Q: What chemical problem does this site on the Paramecium ubiquitin-related modifier 1 homolog pose?

A: It mixes charged, polar and greasy groups along a helix and its surroundings. A binder has to cover hydrophobic surface without burying a charge or hydroxyl that lacks a partner. All structures and binding effects here are computed estimates, and none has been checked by experiment.

Q: The target is: MKIIVDFGGGLDICFENKKELTLEFEEQQIKMTDLITRLKTLCNPKKLDFFYTQQLRPGILVLINDADWELEDKEEAQLQHNDRVSFISTLHGG

The starting binder, a nanobody, is: EVQLVESGGGVVQPGGSLRLSCVASRITYILDLMAWYRQTPGNQRDWLATIDILGGTNYADSVKGRFTVSRDNAKNTVYLQMNSLRPEDTALYYCRDVDYNYWGQGTLVTVSS

Folding the sequences together gives this model.
Amino acid sequence: MKIIVDFGGGLDICFENKKELTLEFEEQQIKMTDLITRLKTLCNPKKLDFFYTQQLRPGILVLINDADWELEDKEEAQLQHNDRVSFISTLHGG
Amino acid sequence: EVQLVESGGGVVQPGGSLRLSCVASRITYILDLMAWYRQTPGNQRDWLATIDILGGTNYADSVKGRFTVSRDNAKNTVYLQMNSLRPEDTALYYCRDVDYNYWGQGTLVTVSS
């Protein structure tokens, strides 16, 4: 299975400044939680807290094929071959 | 309470190899996102490698090509294969459960002629 991941709002700094990754999984069915675990593995360990602590860093928007992941059951969302998943950090405003 | 247990450390000559193992103290605790670190006296622990439950890996530049992290999920065990060892690899080696921040007591590796 191939999943395309892109990063916005400066999150690419956690992933060697790559704005897009193409990830391969031997499994034919994976969940969003599996994808997030792989991203935690690939993340610069010194910057992991900008991405994930006990949950995704608050303020990160997650899109599956341009739709908010809440529509797909968030962490339990089933991913399909060639899905595009976006992680976009938002700035906190006053 | 969970404690990680490293093993496989020892004394080897430069150019030698060792394989370290990491297990949980409780047989029911399934290892998930795991990492290896090492520490020399007076220094912070240095990250070496991470492995996820599906076998995805990541390595520090200092050990790429010489060290290999792997796992056997049937045995609930994570390994660090260390090849082409150098005197500067002498350190206390730790495994870590990344999500829960559990650490083992470490296993000592000494590389000397």

With each chain numbered sequentially, how do they meet?

A: The target's helix presents D34, T37, R38, K40, T41 and L42, flanked by F25 on a strand and E27 and P45 in loops. The binder reaches this surface mostly through CDR2, with L33 from CDR1, D99 from CDR3 and framework W47, which rests on target P45. Each trial alters the template, meaning the best design so far. Substitutions are always in the binder.

Q: Binder T50, in CDR2, lies against target T41. What does T50I do?

A: It comes out behind in the prediction. I50 still touches T41, but two hydrogen bonds disappear: binder D52 to target T41, and binder N58 to the target's L42 backbone. The larger side chain probably nudges its neighbors out of position.

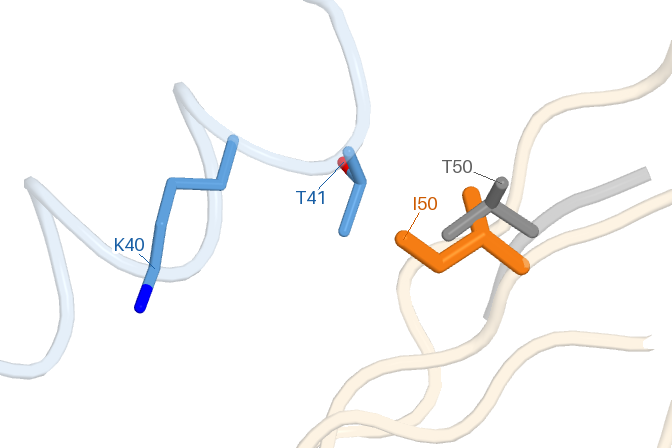
T50I beside target K40 and T41, with the old side chain gray, the new one orange and target residues blue. The close-ups each come from a single predicted structure, whose polar contacts are dashed; the description keeps to bonds found in a majority of the models.

Q: Binder L33 covers target K40 and T41, while binder N58 touches T41 and hydrogen-bonds to the T41 and L42 backbone. What about L33D with N58P?

A: The pair is computed to be strongly unfavorable, and the binder has no reliable placement. Aspartate gives up a hydrophobic surface and proline cannot donate hydrogen bonds, so either could be responsible.

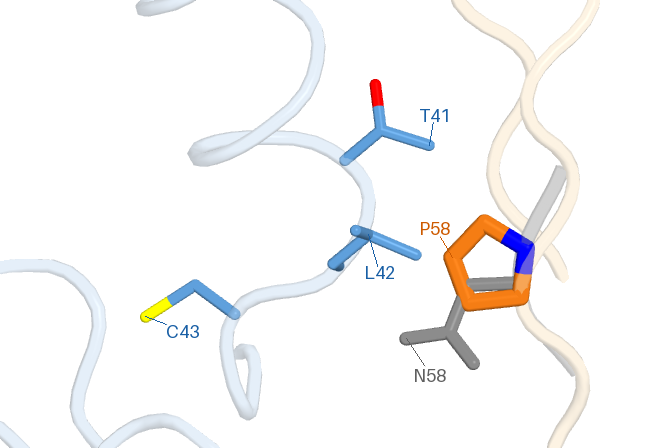
N58P laid onto the template's pose, near target T41, L42 and C43.

Q: Binder G56, in CDR2, only grazes target R38 and T41. How does G56A fare?

A: It is expected to hurt badly, leaving the docking uncertain. Since only a methyl group is added, the position may lack room or need a backbone shape that suits glycine.

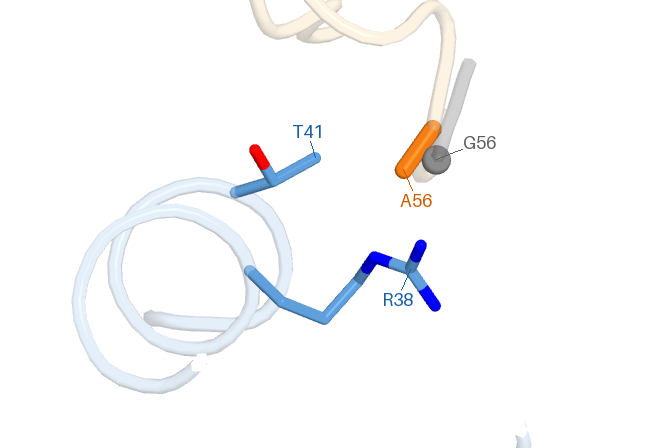
G56A next to target R38 and T41.

Q: Its neighbor G55 has no stable contact with the target. What happens with G55Q?

A: The modelled interface improves, and Q55 joins the template. The glutamine merely brushes target R38, but the backbone of binder L54 gains a hydrogen bond to that arginine. The benefit may be indirect, with the loop settling into a better position.

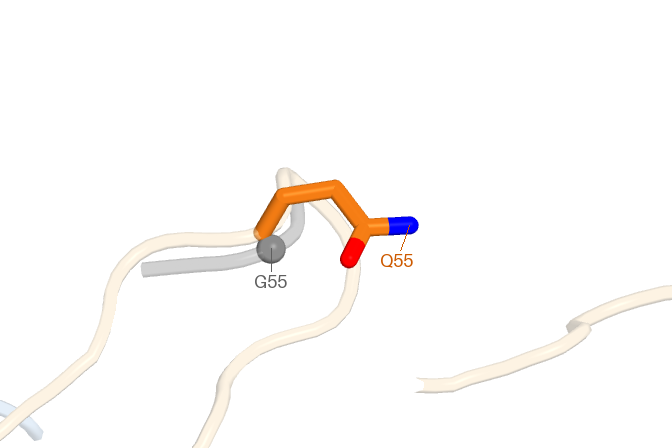
G55Q, with no target residue close enough to be drawn.

Q: Binder D32, in CDR1, skims target T37, and N58 holds target T41 and L42. What comes of D32E with N58Y?

A: The variant falls far behind in the prediction. It docks differently: E32 meets target T90 and hydrogen-bonds to H92, while Y58 rests on target G8 and I88 and bonds to the G9 backbone. Tyrosine may not fit where the small amide does, though the substitutions cannot be separated. New contacts alone do not make a better design.

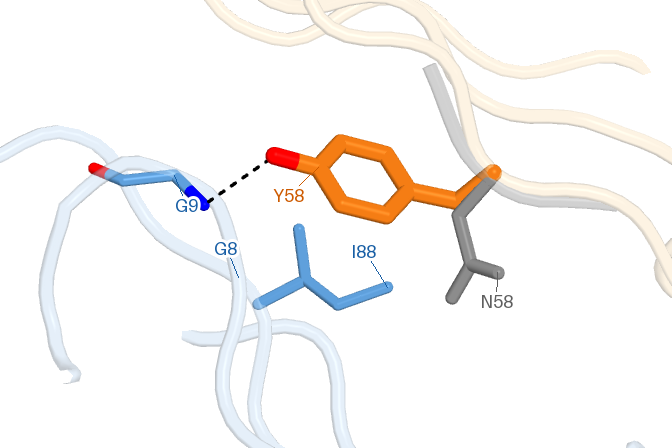
N58Y near target G8, G9 and I88, with the old binder laid onto the new pose.

Q: Binder T50 sits against target T41, and G56 lightly touches R38 and T41. What if T50A and G56R come together?

A: The modelled interface deteriorates sharply, and no dependable pose emerges. Alanine offers less packing, while arginine puts bulk and positive charge near target R38. Losing the glycine could be enough by itself.

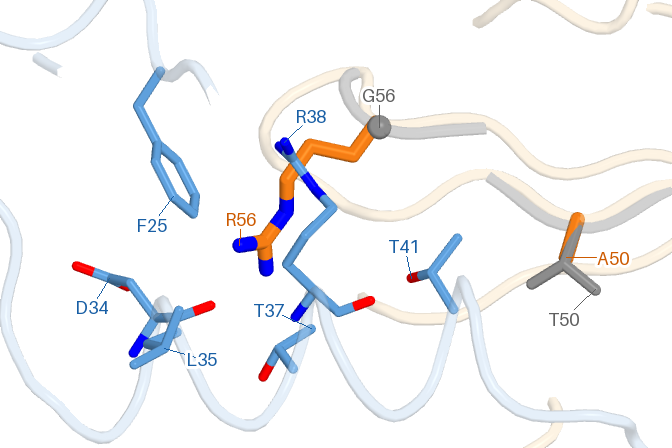
G56R and T50A laid onto the template's pose, near target D34, T37, R38 and T41.

Q: Binder D99 forms a salt bridge with target K40. What does D99L do?

A: It is expected to reduce affinity greatly, and the binder's position becomes unclear. Leucine cannot pair with the lysine's charge, which suggests that this salt bridge is an important anchor.

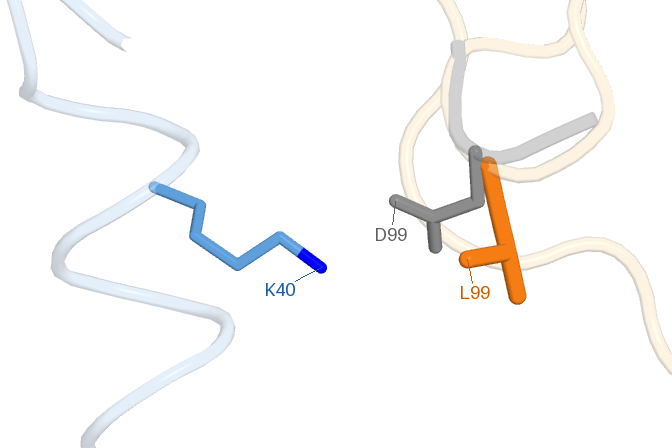
D99L laid onto the template's pose, beside target K40.

Q: In CDR2, D52 touches target T37, forms a salt bridge with R38 and hydrogen-bonds to T41. Binder T57 just reaches target T41 and L42. How do D52Q and T57F fare?

A: Together they are computed to be very unfavorable, with no trustworthy pose. Glutamine removes the charge facing R38, and phenylalanine adds a large ring beside the helix. Either might upset the fit.

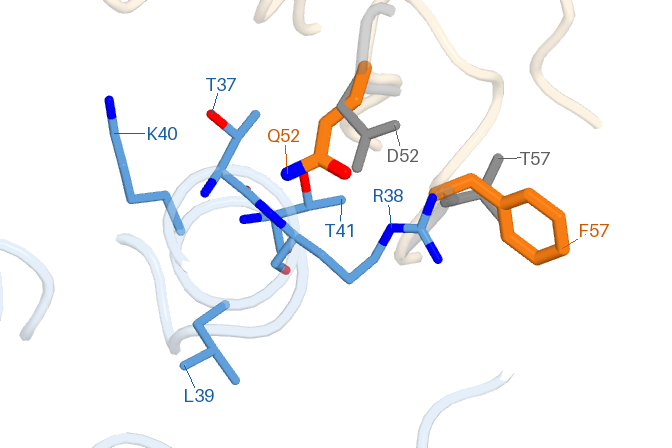
D52Q and T57F laid onto the template's pose, near target T37, R38 and T41.

Q: What about G56S, at the glycine that grazes target R38 and T41?

A: It comes out far behind in the prediction, without a settled binding mode. Small, polar serine fares like alanine, so the trouble is probably not hydrophobicity.

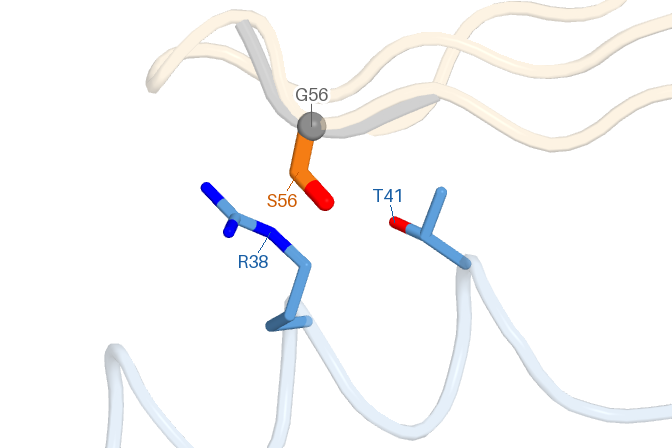
G56S laid onto the template's pose, next to target R38 and T41.

Q: D52T with G56Q changes the binder's partner for target T37, R38 and T41, plus that nearby glycine. What is the result?

A: The combination is expected to hurt severely, and the docking is unresolved. Threonine cannot keep the salt bridge, but with G56 also replaced, this says little about position 52 alone.

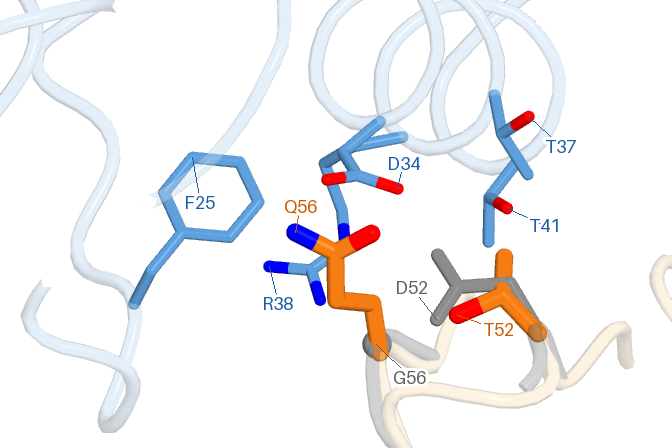
D52T and G56Q laid onto the template's pose, near target T37, R38 and T41.

Q: Binder L54 lies on target E27 and D34, its backbone bonded to R38, and N58 bonds to the T41 and L42 backbone. What do L54F and N58L do?

A: The modelled interface deteriorates greatly, with no convincing placement. Leucine matches asparagine in rough shape but lacks its hydrogen-bonding amide. The ring at 54 might also be too bulky.

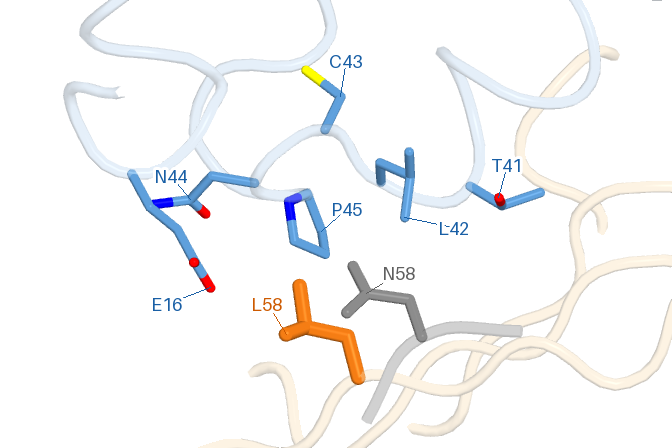
N58L near target T41, L42, C43 and P45.

Q: G56 sits lightly against target R38 and T41. How does the acidic substitution G56E fare?

A: It is computed to be highly unfavorable, and the pose is in doubt. Glutamate could in principle pair with R38, but any such attraction apparently cannot offset the loss of glycine.

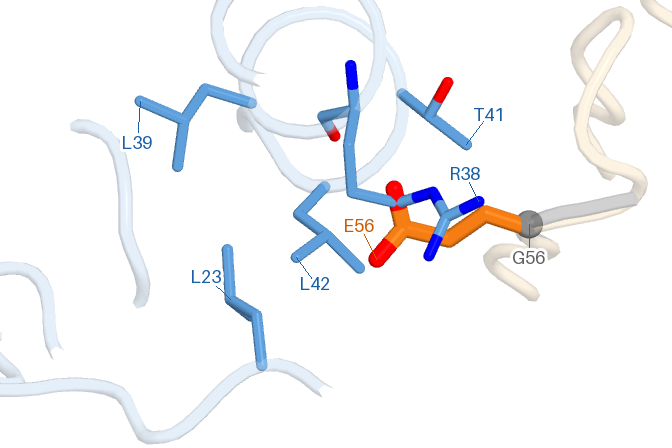
G56E laid onto the template's pose, near target R38, T41 and L42.

Q: In CDR1, I30 has no lasting target contact and D32 skims target T37. What about I30P with D32N?

A: The pair is expected to enhance affinity, and both are carried into the template. P30 stays clear of the target and N32 still only skims T37, so contacts do not explain the gain. Proline may stiffen the loop, or removing a charge may help, but neither substitution is tested alone.

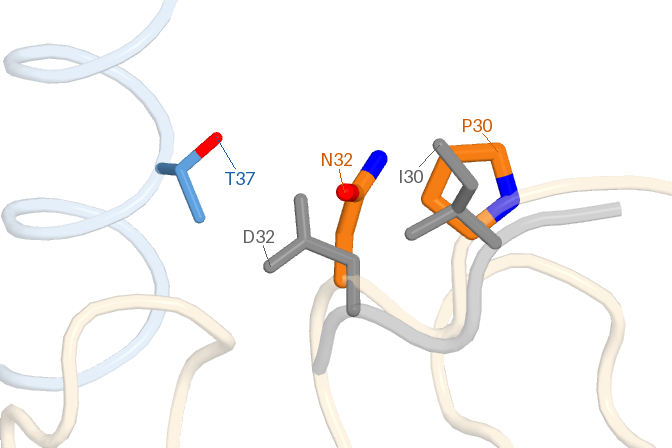
D32N and I30P, with target T37.

Q: Binder L33 covers target K40 and T41, and G56 grazes R38 and T41. What happens with L33D and G56A on this template?

A: They come out far behind in the prediction, and the binder cannot be placed with confidence. G56A alone does much the same on the starting design, so the cost of L33D remains unknown.

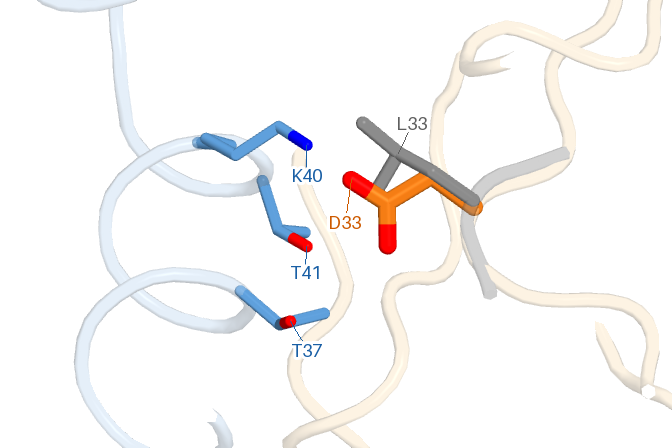
L33D laid onto the template's pose, near target T37, K40 and T41.

Q: L33F and T57V change the leucine on target K40 and T41 and the threonine just reaching T41 and L42. How do they fare?

A: A large drop in affinity is expected, with no clear pose. Phenylalanine may crowd the helix, or valine may lack a useful hydroxyl. The trial cannot tell these apart.

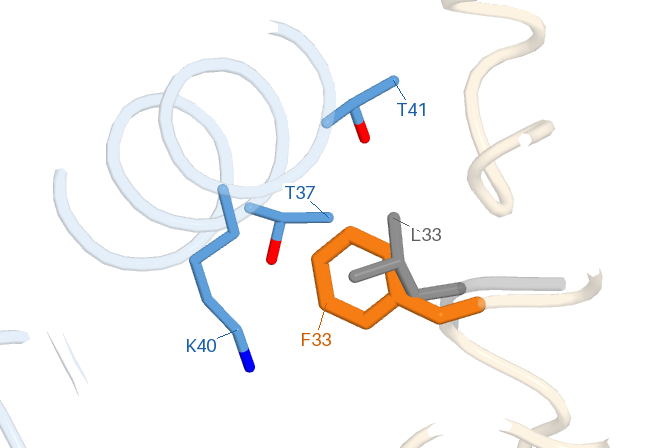
L33F near target T37, K40 and T41.

Q: Binder L54 now rests on target F25, E27 and D34, with its backbone bonded to R38. What does L54N do?

A: It is expected to hurt greatly, and the docking becomes unreliable. Asparagine could still offer the backbone bond, so the likelier loss is hydrophobic packing against F25 and the carbon portions of the acidic side chains.

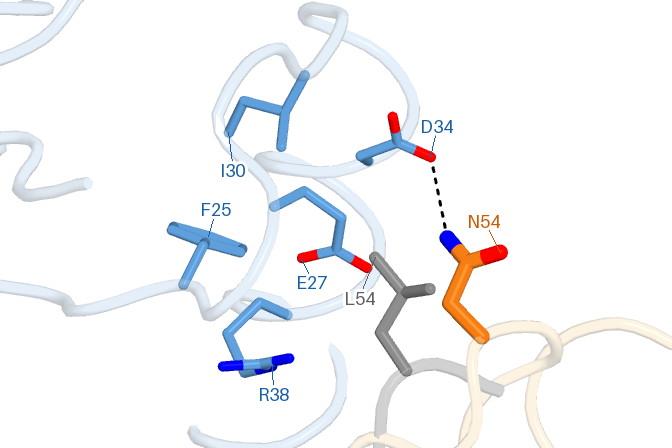
L54N near target F25, E27, D34 and R38.

Q: What about G56L with N58I, replacing the glycine near target R38 and T41 and the amide bonded to the T41 and L42 backbone?

A: The modelled interface deteriorates sharply, and no credible pose remains. Isoleucine cannot make those hydrogen bonds, and leucine fills a position that seems to need glycine. Their separate effects are unknown.

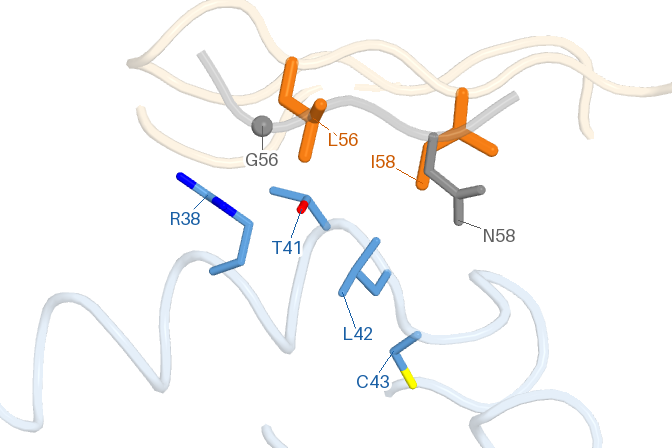
N58I and G56L near target R38, T41, L42 and C43.

Q: Which design is best overall?

A: The one carrying I30P, D32N and G55Q. It comes out far ahead of the start in the prediction, with a confidently modelled interface. Its sequence is: EVQLVESGGGVVQPGGSLRLSCVASRITYPLNLMAWYRQTPGNQRDWLATIDILQGTNYADSVKGRFTVSRDNAKNTVYLQMNSLRPEDTALYYCRDVDYNYWGQGTLVTVSS

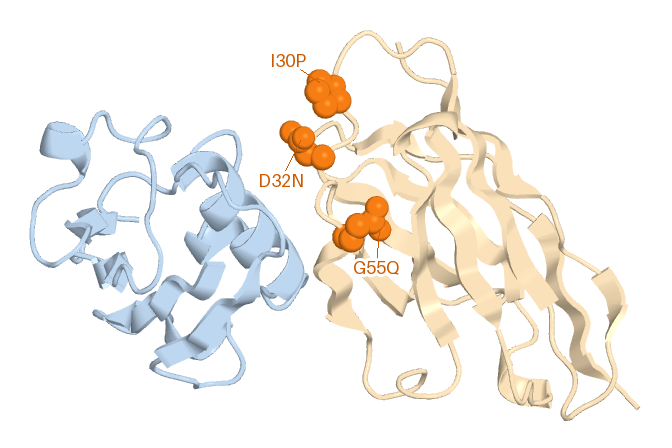
The final complex, with the target pale blue, the binder pale orange and side chains that differ from the start as orange spheres.

Q: What does this target want from a binder?

A: The predictions favor acidic partners for the helix's positive charges: binder D99 for target K40, and binder D52 for R38. They favor hydrophobic L54 against target F25, E27 and D34, and T50 over isoleucine beside T41. The best design also keeps L33 on target K40 and T41, W47 on P45, and N58's amide on the T41 and L42 backbone. Support for D52, L33 and N58 is less direct, since they change only in paired substitutions, and W47 is never varied.

The predictions disfavor every side chain tried in place of G56, a hydrophobic replacement for D99, and a polar one for L54. The computed gains come from the rim, with Q55 and the pairing of P30 and N32, while the central contacts stay intact.